# Fitting a nanobody to an excisionase

The site on this excisionase from Pseudomonadota poses a problem of mixed chemistry. Its helices and loops set aromatic and aliphatic side chains among charged ones, so a binder must cover oily surface without burying charges that have no partner. The binder here is a nanobody of 126 residues.

Target sequence: MGNASQWVLIKRFAEITGYSENAVRHKVKGGVWVEGRVWRKAPDGRIFVNVAEFERWVESEPHAAAF

Starting nanobody: QVQLVESGGGLVQPGGSLRLSCVASGFNDEGVVYLLYGWFRQAPGKEREGLSRIKLRPSPSTSYSDSVKGRFTISRDNAKNTVYLQMNSLKPEDTAVYYCARRELKADSDYPSLYWGQGTQVTVSS

The predicted pose of the binder on its target:
Amino acid sequence: MGNASQWVLIKRFAEITGYSENAVRHKVKGGVWVEGRVWRKAPDGRIFVNVAEFERWVESEPHAAAF
Amino acid sequence: QVQLVESGGGLVQPGGSLRLSCVASGFNDEGVVYLLYGWFRQAPGKEREGLSRIKLRPSPSTSYSDSVKGRFTISRDNAKNTVYLQMNSLKPEDTAVYYCARRELKADSDYPSLYWGQGTQVTVSS
């Protein structure tokens, strides 16, 4: 179970990272981010993004050159 | 043309100190949504070892490997586009080539990019 403070709505995620909201939606639709890990859809239909999992995704590609 | 250039290496006695610099040039930080610099080292016959990292975006933080924690300090001068590694209480086992790296993700890119410097030699010997 992820930290509740790390799951944020698209608007807040865009504010934190500097993405536009539309750029975040494109990442969600594009399949590069793993659903259920980097993003998920809540029962009310809203999309949440996990900041820590986003950072982990950035750091794991390519994984062999991890910092 | 982007590049990272390390400097400040050299020969030092055990117990001594050195400060390494990594100057980043040619990078455009506008639109960067993830930005991380790190210091690595590689001794002959060994795998490259991560030592310290400084994340500048999205949220600033620093971290250290156990092998250098308490002796080495990473820092950043934004005005000079420079990351530093202050190395204190140096030991012979710190002898290696030291590398700076930058990992970035631009908002309009599908993947992060990783850049390496050329390395600077540090030799700790009496």

All structures and outcomes below are computed predictions, and none has been checked by experiment. Each candidate makes substitutions in the baseline, the best binder so far, and is compared with it. Numbering runs sequentially along each chain and follows no antibody scheme.

## Y34R and P58G

The binder's Tyr34, in CDR1, lies against target Glu55, Val58 and Glu59, hydrogen-bonding to the last. Its Pro58, in CDR2, touches target Ile16, Thr17 and Glu55. What affinity change is expected from Y34R with P58G?

A decrease, so the baseline stands. Arg34 forms a salt bridge with target Glu55 and reaches Thr17, Phe54 and Val58, but the Glu59 hydrogen bond disappears and Gly58 makes no lasting contact. The new charge pair may not repay the loss of both rings.

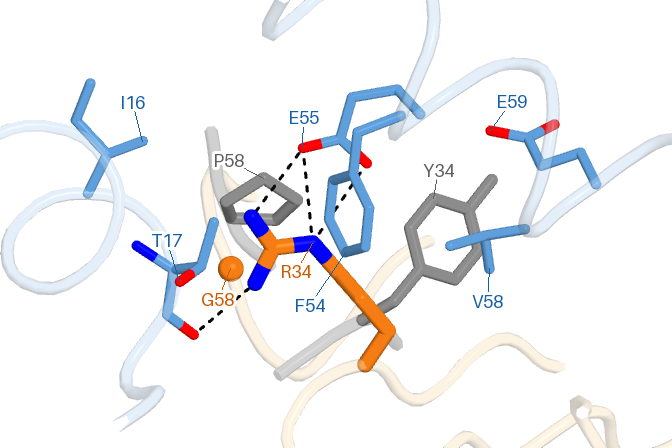
Y34R and P58G near target Thr17, Glu55 and Glu59, with old side chains gray, new ones orange and target residues blue. The close-ups each come from a single predicted structure, whose polar contacts are dashed; a bond that most other predictions lack is treated as absent in the text.

## R103Y and A107E

In the binder's CDR3, Arg103 hydrogen-bonds to the backbone of target Ala65 and touches Phe67, while Ala107 rests on target Tyr19. Does R103Y with A107E enhance binding?

Yes, predicted binding improves, and this becomes the baseline. Tyr103 bonds to the backbone of target Val58 and contacts Ala64 and Phe67. Glu107 stays on target Tyr19 and bonds to both the backbone and side chain of Ser20, natural partners for a carboxylate. Either substitution could account for the gain.

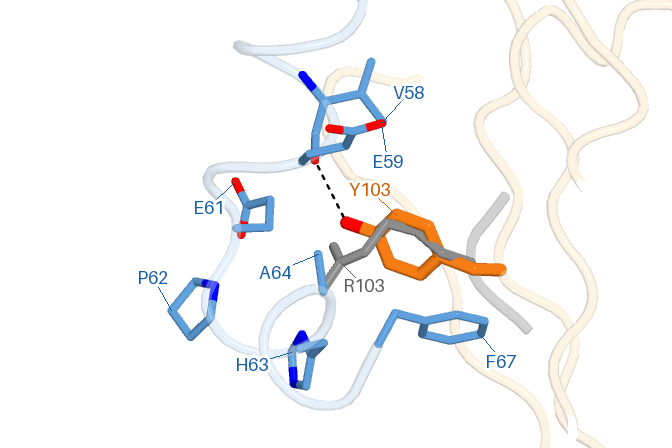
R103Y beside target Val58, Ala64 and Phe67.

## G38H and E107L

The binder's Gly38, in CDR1, only grazes target Phe67, while its Glu107 engages target Tyr19 and Ser20. Briefly, what do G38H and E107L do to binding?

They greatly impair it in the prediction and are dropped. The binder cannot be placed reliably. Leucine lacks glutamate's side-chain hydrogen bonds and histidine might crowd its neighbours, but both explanations are conjecture.

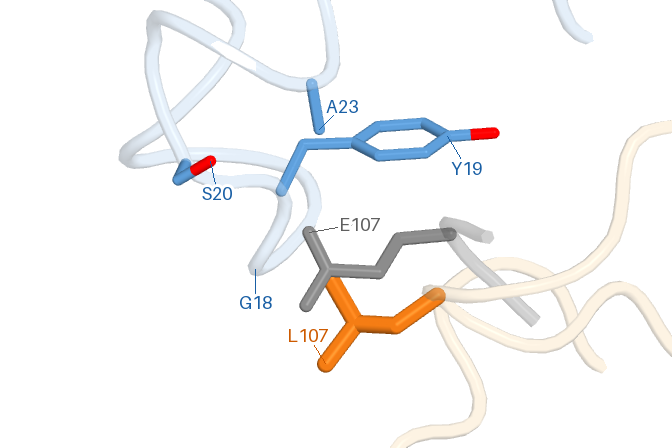
E107L beside target Tyr19, Ser20 and Ala23.

## N28S and S109W

The binder's Asn28, in CDR1, has no regular target partner, and its Ser109, in CDR3, bonds through its backbone to target Lys27. Would one anticipate weaker binding with N28S and S109W?

No, better binding is predicted, and both are carried forward. Ser28 still lacks a partner, Trp109 keeps the backbone bond, and binder Tyr111 gains contact with target Glu61. These contacts do not clearly explain the improvement.

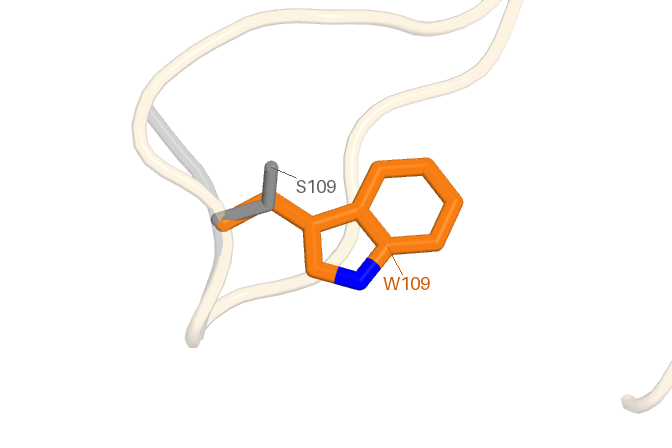
S109W, with no target residue near enough to draw.

## Y103R and W109A

The binder's Tyr103 bonds to the backbone of target Val58 and lies against Val58, Ala64 and Phe67. Its Trp109 has the backbone bond to target Lys27. If Y103R and W109A were the only differences, would binding remain the same?

No, it is predicted to decrease, and the baseline stays. Ala109 preserves the backbone bond, but Arg103 only skims the target, and binder Glu107 loses its bond to the side chain of target Ser20. Looser packing at 103 may contribute, as may the missing tryptophan.

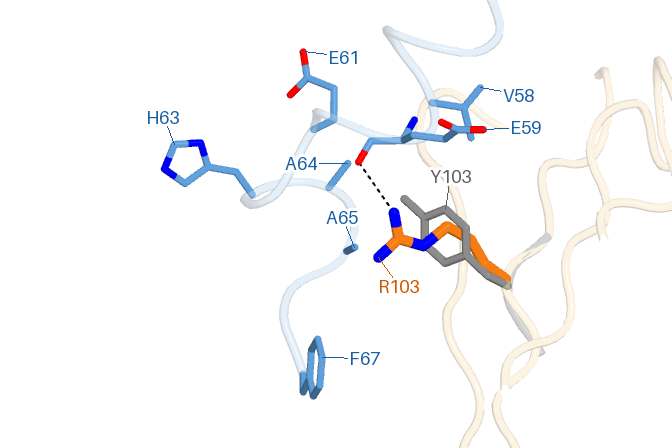
Y103R near target Val58, Glu59, Ala64 and Ala65.

## Y103R and E107A

The binder's Tyr103 spans target Val58, Ala64 and Phe67, and its Glu107 meets target Tyr19, Ser20 and Ala23. What is the expected affinity change when Y103R and E107A restore the starting residues?

A decrease, so neither is kept. Arg103 makes only glancing contacts, and Ala107 retains just target Tyr19. This supports the value of the Tyr103 and Glu107 pair without separating their contributions.

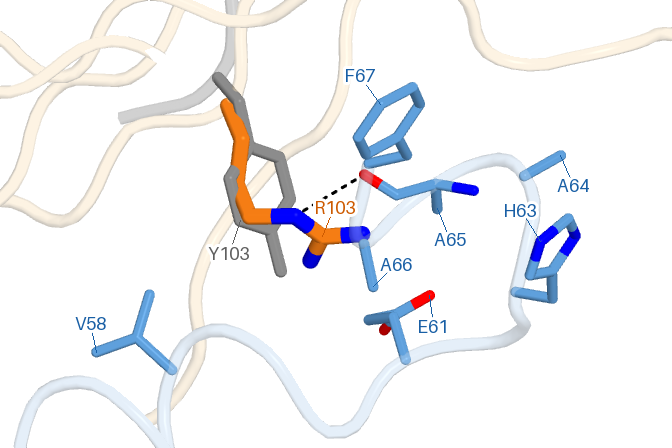
Y103R near target Val58, Glu61, Ala65 and Phe67.

## L105Y

The binder's Leu105, in CDR3, sits against target Phe54 and Trp57. Does L105Y enhance binding?

No, it sharply reduces predicted binding, and leucine stays. Tyr105 keeps both aromatic contacts, adds target Val58 and hydrogen-bonds to Lys27. However, salt bridges vanish between binder Asp110 and target Lys27, and between binder Lys55 and target Glu59. The larger, polar-tipped ring probably fits this oily spot only by disturbing its surroundings.

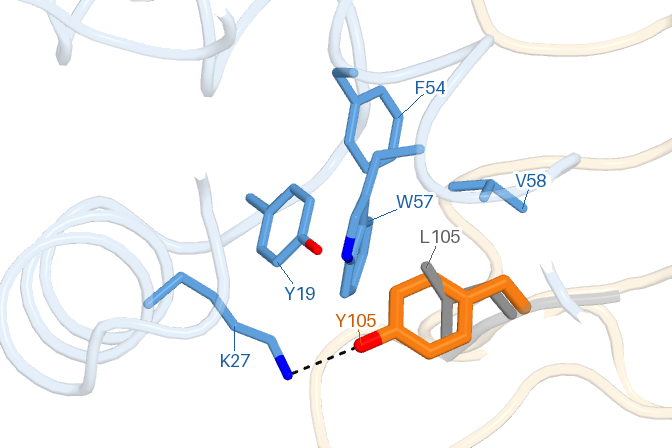
L105Y among target Lys27, Phe54, Trp57 and Val58.

## V33F and D110L

The binder's Val33, in CDR1, lies on target Thr17, Gly18 and Tyr19, and its Asp110, in CDR3, pairs with target Lys27. In short, how do V33F and D110L affect binding?

They severely impair modelled binding, and the candidate is set aside. No dependable arrangement emerges. Extra bulk at 33, the missing charge at 110, or both could be responsible.

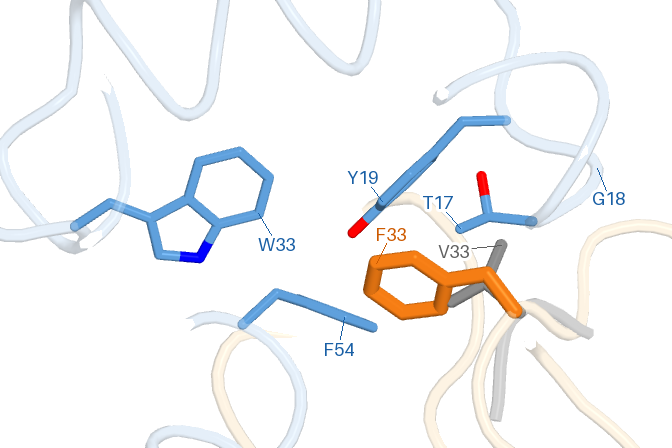
V33F beside target Thr17, Gly18 and Tyr19.

## R53F and Y103V

The binder's Arg53, in CDR2, touches target Phe67, as does its Tyr103, which also engages target Val58 and Ala64. Would one anticipate R53F with Y103V to bind less well?

No, comparable binding is predicted, and the baseline is retained. Phe53 has no persistent contact, and Val103 touches only target Ala64. The contacts do not explain this tolerance, but tyrosine at 103 appears dispensable in this pairing.

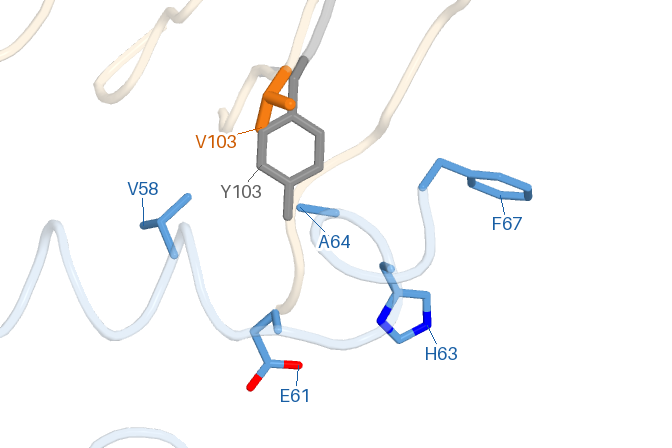
Y103V near target Val58, Ala64 and Phe67.

## Y34L and Y103D

The binder's Tyr34 hydrogen-bonds to target Glu59, and its Tyr103 to the backbone of target Val58. If the baseline changed only by Y34L and Y103D, would binding hold steady?

No, it is predicted to fall steeply, so both tyrosines stay. The complex is too uncertain to read contacts from. Leucine has no hydroxyl to offer, and aspartate may be repelled by the target's nearby Glu59 and Glu61.

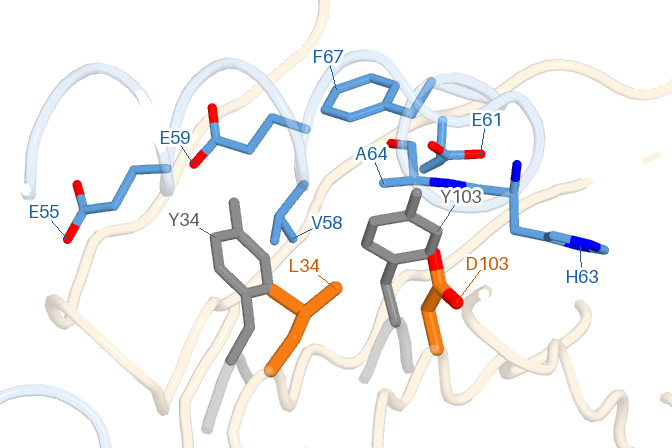
Y34L and Y103D near target Glu55, Val58, Glu59 and Glu61.

## L114F

The binder's Leu114, in CDR3, rests against target Phe67. What affinity change is expected for L114F?

A decrease, and the baseline holds. Phe114 leaves target Phe67 and merely brushes His63, while the backbone of binder Ser59 gains a bond to target Glu55. The rigid ring seems to fit here less well than leucine, even with an aromatic partner nearby.

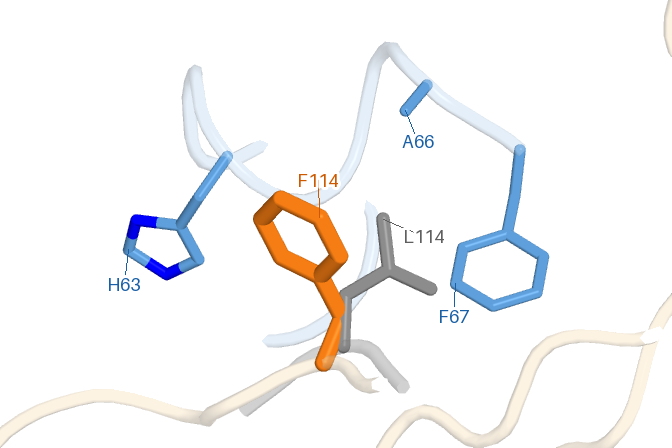
L114F near target His63, Ala66 and Phe67.

## V33W and S59K

The binder's Val33 covers target Thr17, Gly18 and Tyr19, while its Ser59, in CDR2, hardly reaches target Glu55. Does V33W with S59K strengthen binding?

No, computed binding is far weaker, and both are discarded. The binder's position is unresolved. A large ring at 33 again accompanies a steep loss, which suggests limited room, though neither candidate tests that position alone.

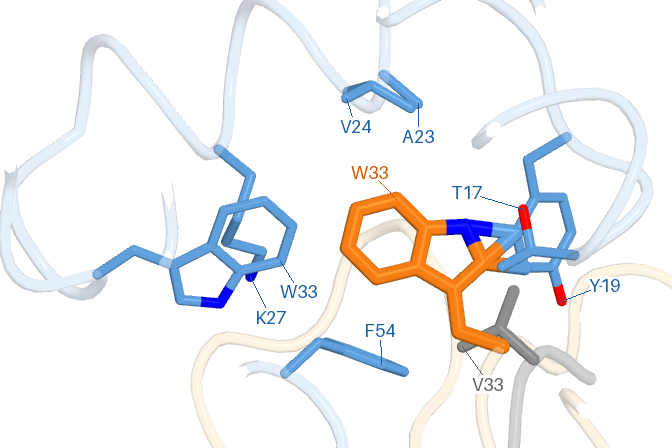
V33W near target Thr17, Tyr19, Lys27 and Phe54.

## V32Q and L105I

The binder's Val32, in CDR1, lightly touches target Thr17, and its Leu105 meets target Phe54 and Trp57. Briefly, what do V32Q and L105I mean for binding?

They are predicted to impair it and are not kept. Gln32 remains peripheral, while Ile105 keeps target Trp57 but trades Phe54 for Val58. Isoleucine branches closer to the backbone and may fill this spot less well, although glutamine could also matter.

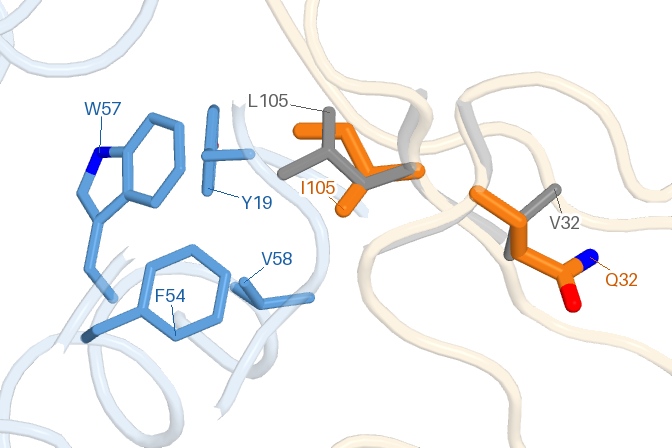
L105I and V32Q, with target Tyr19, Phe54, Trp57 and Val58.

## Y34N and S59N

The binder's Tyr34 lies along target Glu55, Val58 and Glu59, with its Ser59 at the fringe of Glu55. Would one anticipate weaker binding from Y34N with S59N?

Yes, much weaker binding is predicted, leaving the baseline unchanged. There is no trustworthy structure to inspect. Asparagine is plausibly too short to replace tyrosine's packing and hydrogen bond, though S59N may share the blame.

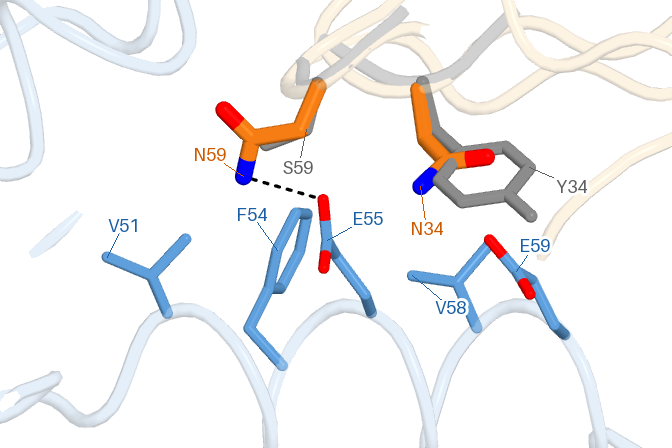
Y34N and S59N near target Glu55, Val58 and Glu59.

## Y34M and R53I

The binder's Tyr34 bonds to target Glu59, and its Arg53 leans on target Phe67. With Y34M and R53I as the only differences, would binding stay the same?

No, a large drop is predicted, and the candidate is rejected. Its placement is again uncertain. Methionine's flexible, oily chain may be a poor stand-in for a ring with a hydroxyl, and losing arginine removes positive charge near an acidic helix.

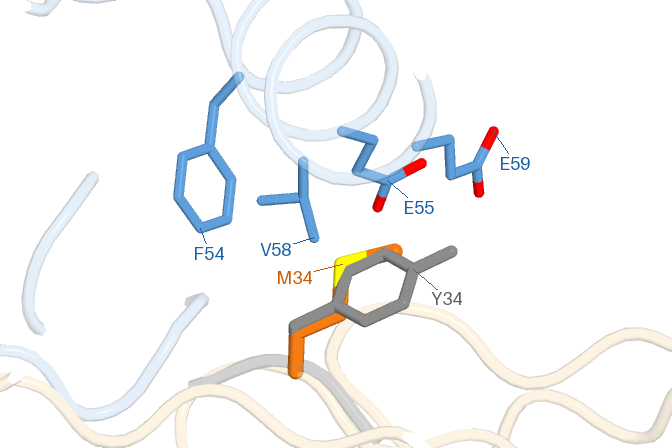
Y34M beside target Phe54, Glu55, Val58 and Glu59.

## L36F

The binder's Leu36, in CDR1, contacts target Phe67. What is the expected affinity change for L36F?

An increase, making this the baseline. Phe36 touches target Ala64 as well as Phe67. Binder Leu114 shifts from target Phe67 to His63, while binder Tyr103 and Tyr111 release target Phe67 and Glu61, respectively. The gain belongs to this lone substitution, probably because the broader ring covers the nonpolar patch better.

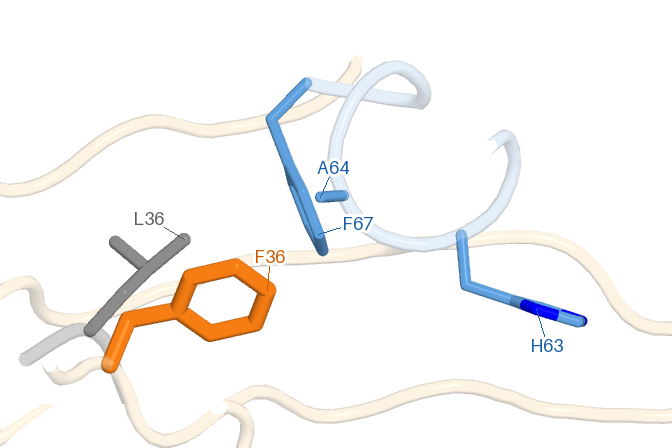
L36F beside target His63, Ala64 and Phe67.

## R53L and L114R

The binder's Arg53 now forms a salt bridge with target Glu59 and touches Phe67, and its Leu114 lies on target His63. Does R53L with L114R enhance binding?

No, it greatly reduces predicted binding, and neither is adopted. Leu53 keeps target Phe67 but cannot form the salt bridge, and Arg114 only grazes target Ala65 and Ala66. Binder Phe36 also loses its partners, suggesting that packing around the target's C-terminal end is disrupted.

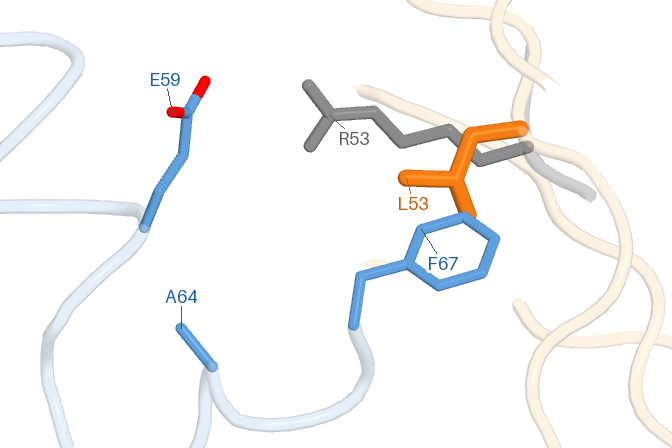
R53L near target Glu59, Ala64 and Phe67.

## E107D and L114I

The binder's Glu107 bonds to target Ser20 and touches Tyr19 and Ala23, while its Leu114 meets target His63. In brief, how do E107D and L114I affect binding?

They impair predicted binding, so the baseline stands. Ile114 still contacts target His63, but Asp107 retains only target Tyr19. Aspartate keeps the charge yet is one carbon shorter, so lost reach is a likely cause, though L114I may contribute.

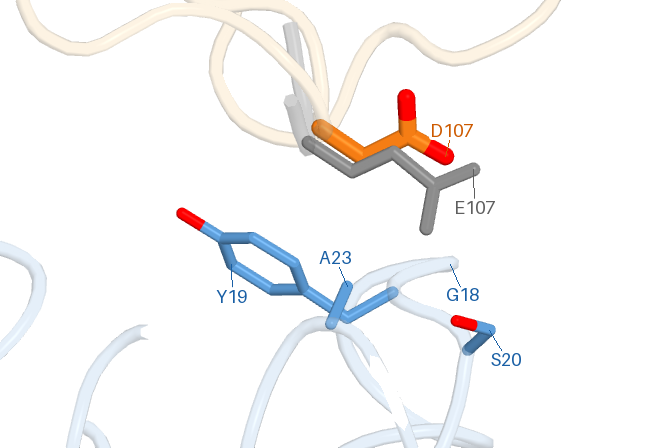
E107D beside target Tyr19, Ser20 and Ala23.

## The resulting design

The best design overall carries N28S, L36F, R103Y, A107E and S109W. It is predicted to bind far better than the starting nanobody, and its interface is modelled with confidence.

Final sequence: QVQLVESGGGLVQPGGSLRLSCVASGFSDEGVVYLFYGWFRQAPGKEREGLSRIKLRPSPSTSYSDSVKGRFTISRDNAKNTVYLQMNSLKPEDTAVYYCARYELKEDWDYPSLYWGQGTQVTVSS

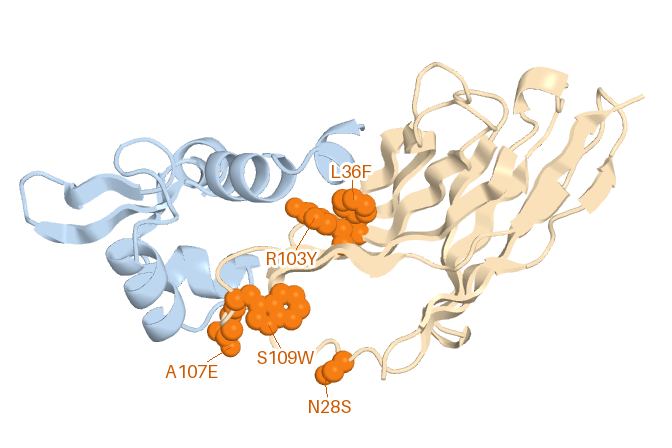
The whole final complex, with the target pale blue, the binder pale orange and side chains that differ from the start as orange spheres.

## What this target wants from a binder

The predictions favor nonpolar side chains matched in shape to each patch. Single substitutions give the clearest evidence: phenylalanine at binder position 36 against target Ala64 and Phe67, leucine at 105 against target Phe54 and Trp57, and leucine at 114 near target His63. Paired substitutions also point to a compact valine at 33.

Around these, the predictions favor polar groups that reach their partners: binder Tyr34 to target Glu59, and binder Glu107 to target Ser20. Binder Tyr103 suits the backbone of target Val58, though valine is tolerated alongside R53F. The best design also sets binder Arg53 and Lys55 against the acidic helix and binder Asp110 against target Lys27. Its Ser28 and Trp109 help as a pair, for unclear reasons.

The predictions argue against aromatic rings at binder positions 105 and 114. With less certainty, since these changes come in pairs, they also disfavor bulk at 33, replacing Tyr34, a charge at 103, and shortening or removing the acid at 107.